# Mutating a helical minibinder against an Ltp family lipoprotein

The starting design was a 63-residue minibinder that laid its first helix across an Ltp family lipoprotein from Micrococcales.

Target sequence: QAEREAAEQAEREAAEEAAAAEAAAREAAEVGTVSQQNAKRSAESYLQFMAFSRQGLIDQLEFEGFSHDDATWAVDRVTVDWNEQAAKSAESYLEFMAFSRSGLIDQLLYEGFTREQAEYGVDQTGL

Starting binder: SEEEKKIEIIIIRYKIFLVEKLLRFREKKARKNGGSSSDDDKDIIKELKEKLKKLKKKLKELQ

Predicted complex (target, then binder):
Amino acid sequence: QAEREAAEQAEREAAEEAAAAEAAAREAAEVGTVSQQNAKRSAESYLQFMAFSRQGLIDQLEFEGFSHDDATWAVDRVTVDWNEQAAKSAESYLEFMAFSRSGLIDQLLYEGFTREQAEYGVDQTGL
Amino acid sequence: SEEEKKIEIIIIRYKIFLVEKLLRFREKKARKNGGSSSDDDKDIIKELKEKLKKLKKKLKELQ
């Protein structure tokens, strides 16, 4: 009986250690590495003054030298409404030249917005 | 001031980004159509290239 109880306690302690290690690993992944945190700050800085599609912002971070994994991690964690980004991008393109509705949608698709985002964005311009 | 200059640089870089996307897309469409483009497209591409050149010159002057 004593040997059975000691074995049961050892199994319980091992399970508790595994659970704690898993929880710590999950928390570390949520915080991100220093590089990932820096990528997120850079993404937030871009969004202060510029409008991007999700893929466009990832591409911009990679251009600065962040890895694809770090850029993707960062962009998926910023607080952003991609529909509103499409609207801002659409309005910005109209400052440079005239567009038909379909032409501006095609431009936003080329920039990397989804069709739904591009249609929403162009609708906000009144086209 | 130094802060106003940094903001101006960011705005010009964004305008360059937009103009390059406009230009690349129109050039891509021209290649897809077998390299044939209308006179209107040719004029628009020329205007975008001139605008891009001016923006890049202004950016260089601020840096």
């Amino acid at each position: 009986q004593a040997e059975r109880e000691a074995a049961e306690q050892a199994e319980r302690e091992a399970a508790e250690e595994a659970a704690a290690a898993e929880a710590a690993a999950r928390e570390a992944a949520e915080v991100g590495t220093v590089s990932q945190q820096n990528a997120k700050r850079s993404a937030e800085s871009y969004l202060q003054f510029m409008a991007f599609s999700r893929q466009g912002l990832i591409d911009q971070l990679e251009f600065e030298g962040f890895s694809h994994d770090d850029a993707t991690w960062a962009v998926d964690r910023v607080t952003v409404d991609w529909n509103e980004q499409a609207a801002k991008s659409a309005e910005s393109y109209l400052e440079f030249m005239a567009f038909s509705r379909s032409g501006l949608i095609d431009q936003l698709l080329y920039e990397g917005f989804t069709r739904e985002q591009a249609e929403y964005g162009v609708d906000q311009t009144g086209l | 001031s130094e802060e106003e200059k940094k903001i101006e640089i960011i705005i010009i870089r964004y305008k360059i980004f937009l103009v390059e996307k406009l230009l690349r897309f129109r050039e891509k469409k021209a290649r897809k159509n077998g390299g044939s483009s209308s006179d209107d497209d040719k004029d628009i591409i020329k205007e975008l290239k001139e605008k891009l050149k001016k923006l890049k010159k202004k950016l260089k002057e601020l840096q």

The binder's I7, I10, Y14 and F17 met the target's F49 to F52, with Y14 hydrogen-bonded to the A51 backbone. Binder residues K15, L18, V19 and L22 surrounded the target's F96, while K21, R24, F25 and K28 lined the target's Y110. From the second helix, I44 reached the target's M97.

All structures and binding effects here were computed, not measured. Each candidate was compared with its parent, the best design up to that point.

1. With Y to E at position 14 and F to D at position 17, the predicted complex was far looser than the parent's. E14 kept the target's M50 but lost A51 and the hydrogen bond, and D17 let go of the target's F52. Carboxylates probably suited this nonpolar patch poorly.

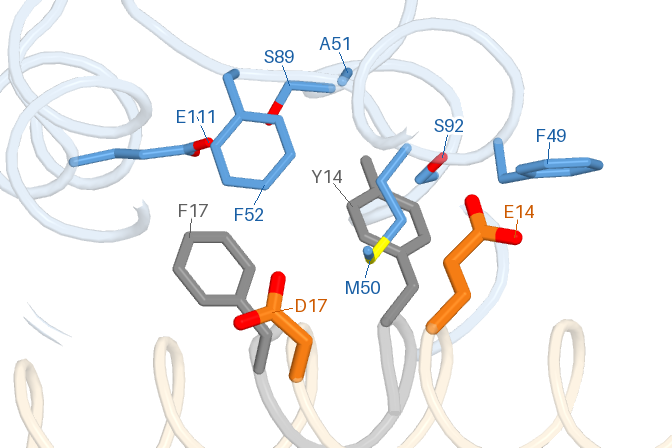
Positions 14 (Y to E) and 17 (F to D) near target F49 to F52, with old side chains gray, new ones orange and target residues blue. Throughout, dashed lines are the polar contacts of just the one model drawn; some don't hold up in repeat predictions, and the text doesn't count them.

2. Together, I to A at position 10, F to K at position 25 and K to R at position 51 were a predicted loss for binding. A10 and K25 kept their partners, and R51 gained a hydrogen bond to the target's F96 backbone. However, the binder's L22 left F96, and its K21 lost a backbone hydrogen bond to the target's Q107.

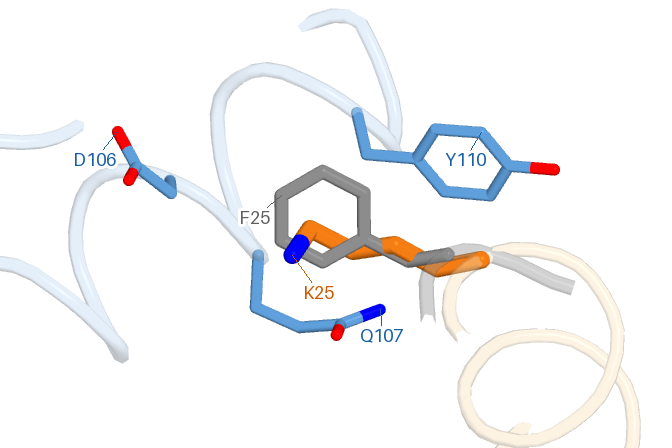
F to K at position 25, with target D106, Q107 and Y110.

3. After Y to F at position 14 and L to M at position 18, modelled binding was much worse than the parent's. M18 retained the leucine's partners, but F14 lost the target's A51 and its hydrogen bond. The missing hydroxyl was a plausible cause, though the methionine may have contributed.

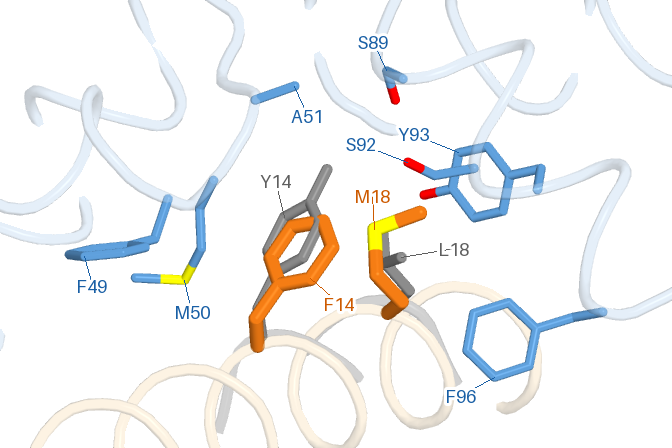
Positions 14 (Y to F) and 18 (L to M), with target M50, A51, S92, Y93 and F96.

4. Combining I to T at position 10, L to F at position 18 and F to Y at position 25 gave a far looser predicted complex. The binder could not be placed reliably. A ring may have crowded the leucine's site against the target's S92, Y93 and F96.

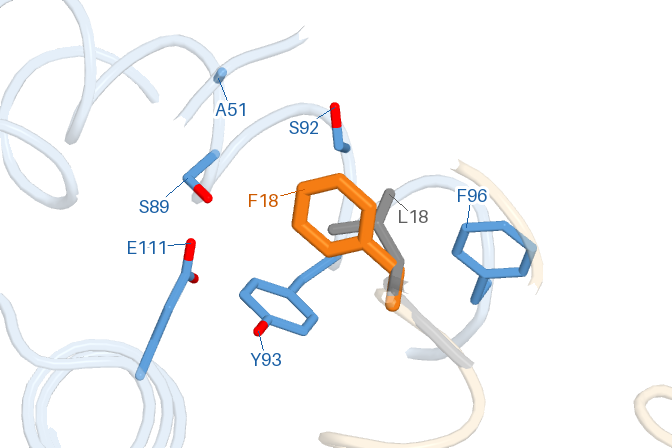
L to F at position 18, with target S92, Y93 and F96.

5. The set of F to V at position 17, L to F at position 22 and F to Y at position 25 was a large predicted loss. No dependable binding mode emerged. The parent's L22 nestled among the target's Y93, F96, M97, F99 and Q107, perhaps too snugly for phenylalanine.

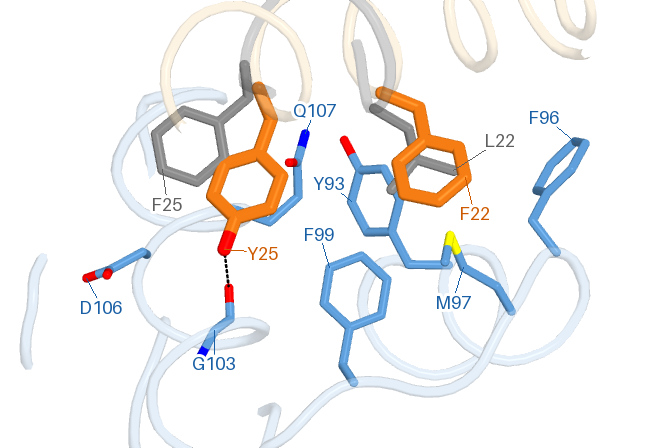
Positions 22 (L to F) and 25 (F to Y), with target Y93, F96, F99 and Q107.

6. Following Y to R at position 14, F to T at position 25 and K to M at position 51, expected binding was far worse. The docking was too uncertain to interpret, but two of the binder's interface rings had gone at once.

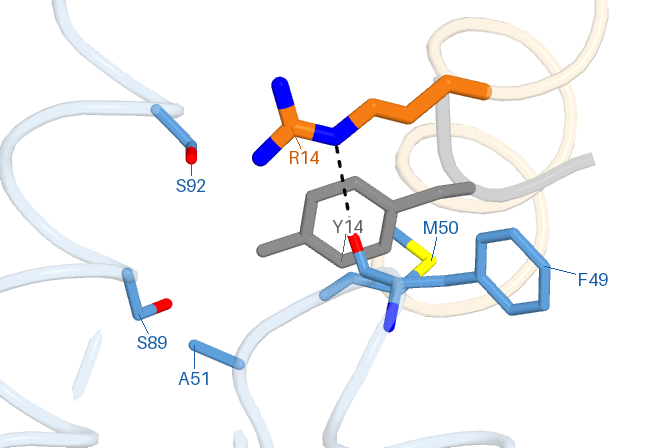
Y to R at position 14, with target F49, M50 and A51.

7. With Y to T at position 14 and K to F at position 15, the modelled complex was much looser. T14 only grazed the target's F49 and M50, and F15 lost the lysine's contact with the target's F96. As in candidates 1 and 3, the binder's I7 left the target's F49, and a new salt bridge from K21 to the target's E111 did not compensate.

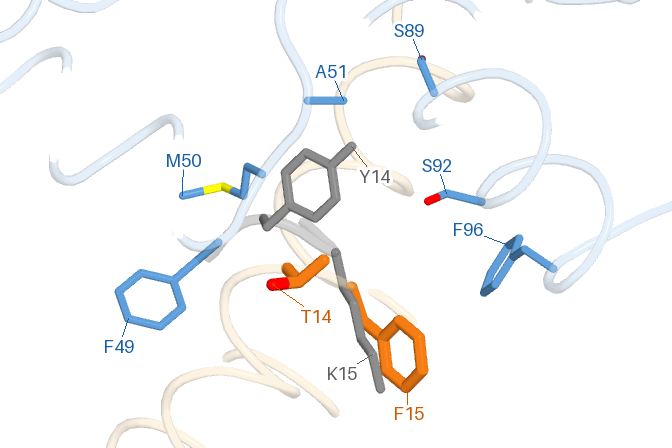
Positions 14 (Y to T) and 15 (K to F), with target F49, M50 and F96.

8. Jointly, I to V at position 10, L to Y at position 22 and I to V at position 44 were a heavy predicted loss. V10 still reached the target's F49, but Y22 lost the target's Y93 and F96, and V44 lost M97. Again, a ring seemed ill suited to position 22.

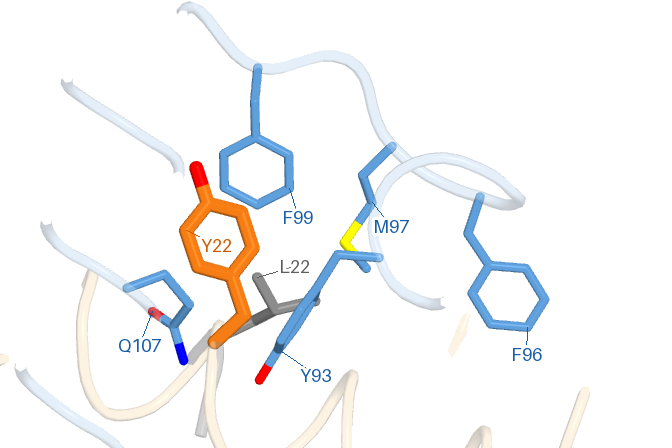
L to Y at position 22, with target Y93, F96, M97, F99 and Q107.

9. After Y to W at position 14, K to E at position 15 and F to Y at position 25, predicted binding was far worse. With no trustworthy placement, the contacts could not say why.

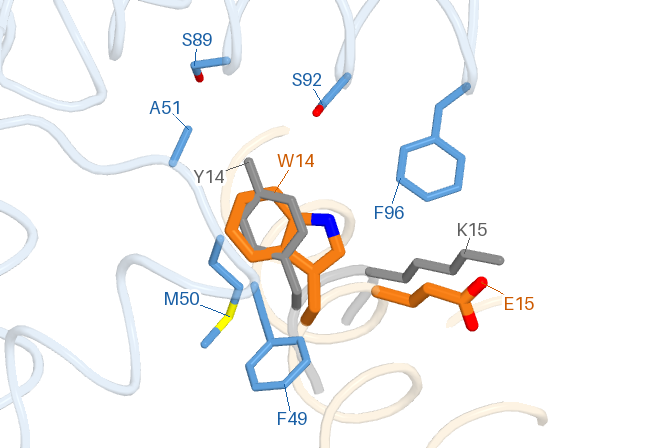
Positions 14 (Y to W) and 15 (K to E), with target M50, A51 and F96.

10. With R to G at position 24 and F to Y at position 25, the predicted complex was tighter, and this became the parent. G24 only brushed the target's Y110, Y25 kept the target's D106, Q107 and Y110, and F17 gained the target's E111. A hydroxyl may suit this polar edge, though Y25 was never tested alone. Its presence here suggested that other mutations had hurt candidates 4, 5 and 9.

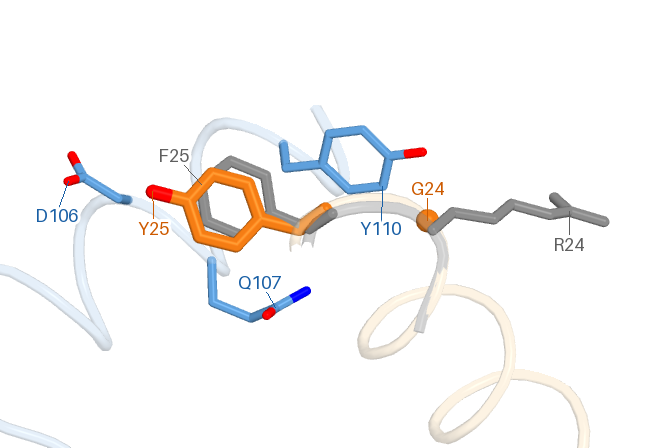
Positions 24 (R to G) and 25 (F to Y), with target D106, Q107 and Y110.

11. Together, K to R at position 21, L to S at position 22 and K to E at position 28 were a large predicted loss. R21 hydrogen-bonded to the target's Y110 backbone but gave up Y93 and Q107, and E28 left Y110. S22 hardly reached the leucine's partners, probably leaving a hydrophobic site unfilled.

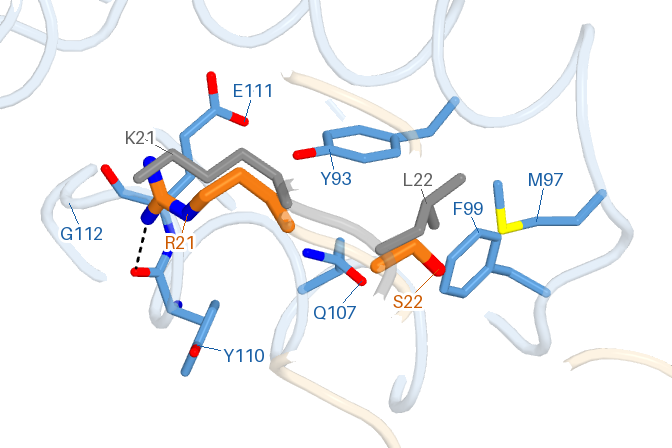
Positions 21 (K to R) and 22 (L to S), with target Y93, F99, Q107 and Y110.

12. After I to M at position 10, I to N at position 44 and E to N at position 47, expected binding was better, and all three were carried forward. The longer M10 reached the target's M50 as well as F49, and the binder's R26 gained the target's F99. N44 stayed against the target's M97, while N47 made no lasting contact. Their separate contributions were unresolved.

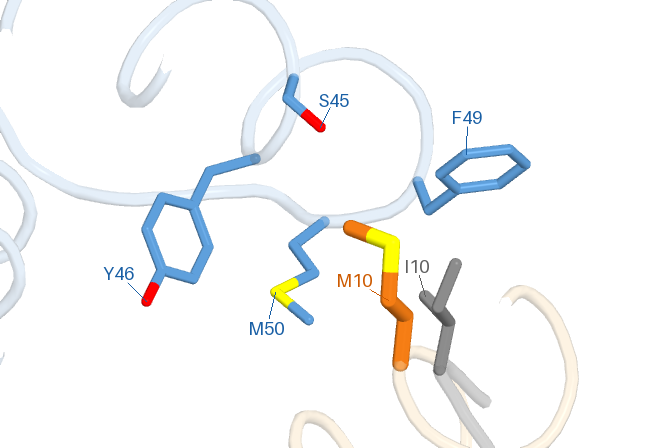
I to M at position 10, with target F49 and M50.

13. With M to F at position 10, F to A at position 17 and K to W at position 21, the predicted complex was far looser. Its geometry was unreliable. Alanine removed the ring that had met the target's F52, and either new aromatic may have been too bulky.

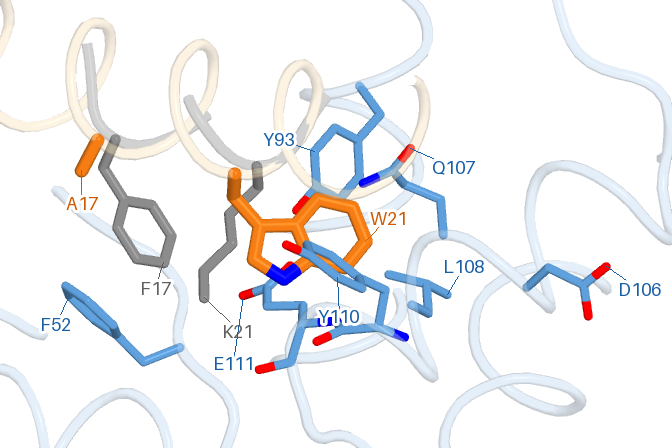
Positions 17 (F to A) and 21 (K to W), laid onto the parent's pose, with target F52, Y93 and Y110.

14. The combination of I to T at position 7, L to I at position 18 and K to A at position 51 was a predicted gain, and became the parent. T7 and I18 kept their partners, while the binder's A51 no longer reached the target's F96, and M10 lost the target's M50. The binder's Y14 now hydrogen-bonded to the target's S92 instead of the A51 backbone, so subtle repacking may have helped.

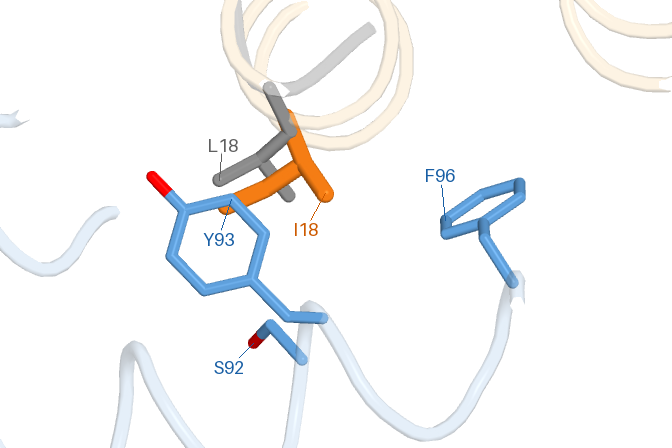
L to I at position 18, with target S92, Y93 and F96.

15. After F to Y at position 17 and K to F at position 21, modelled binding was on par with that of the parent, which was retained. Y17 added the target's M50, and F21 added the target's E111 while preserving the backbone hydrogen bond to Q107. Position 21 apparently did not require a charge.

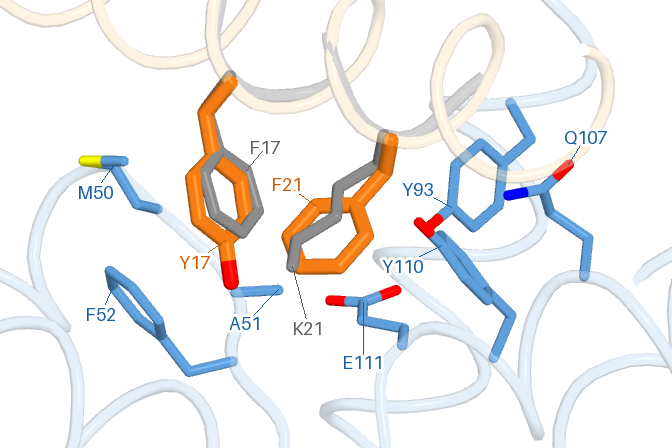
Positions 17 (F to Y) and 21 (K to F), with target M50, F52, Y93 and Y110.

16. With R to K at position 13 and S to G at position 37, the predicted complex was looser. Either residue at 13 only skimmed the target's M50, and loop position 37 had no steady target partner. The contacts did not explain the decline.

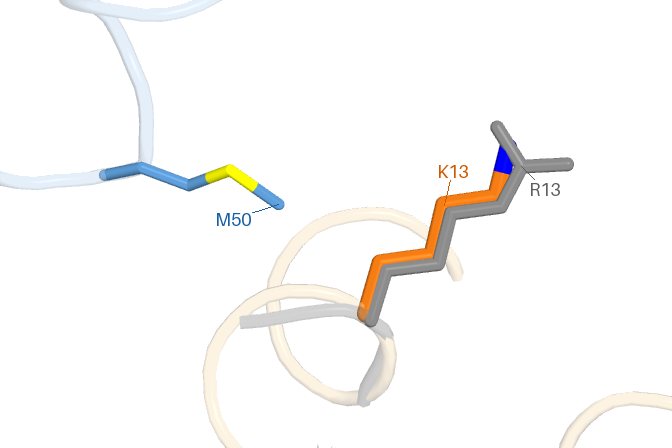
R to K at position 13, with target M50.

17. Together, K to F at position 15, K to Y at position 21 and N to Y at position 44 were a large predicted loss. The binder found no convincing position. F15 had also featured in candidate 7, making it a suspect, though never an isolated one.

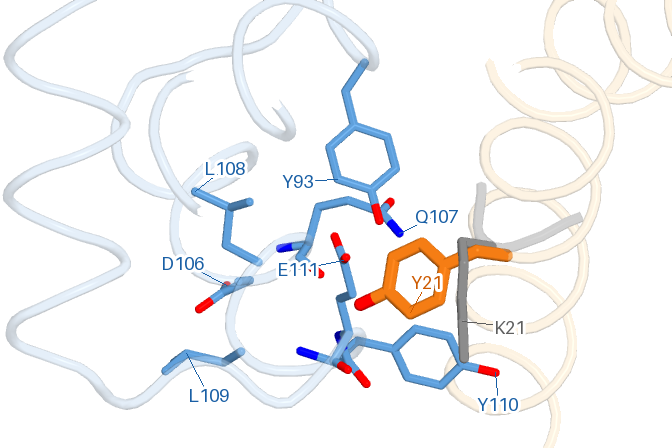
K to Y at position 21, laid onto the parent's pose, with target Y93, Q107 and Y110.

Candidate 14 was the best overall, with a confidently modelled interface and far better predicted binding than the start. It carried T7, M10, I18, G24, Y25, N44, N47 and A51.

Final binder: SEEEKKTEIMIIRYKIFIVEKLLGYREKKARKNGGSSSDDDKDNIKNLKEALKKLKKKLKELQ

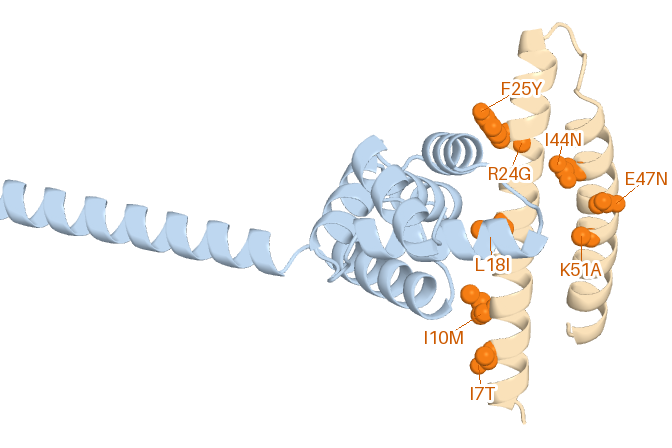
The final complex, with the target pale blue, the binder pale orange and side chains differing from the start as orange spheres.

Although mutations always came in groups, the predictions favored a consistent helical face. Toward the target's F49 to F52 and S92, they favored methionine at binder position 10, tyrosine at 14 with its hydroxyl available for hydrogen bonding, and phenylalanine or tyrosine at 17. Around the target's Y93 and F96, they favored branched aliphatic side chains, isoleucine or leucine at 18 and leucine at 22, with lysine at 15. Along the target's Q107 and Y110, they favored an aromatic at binder position 25, with lysine or possibly phenylalanine at 21. The mutations to avoid, on these predictions, were any tested replacement of Y14 or K15, small or acidic residues at 17, rings at 18 or 22, and serine at 22.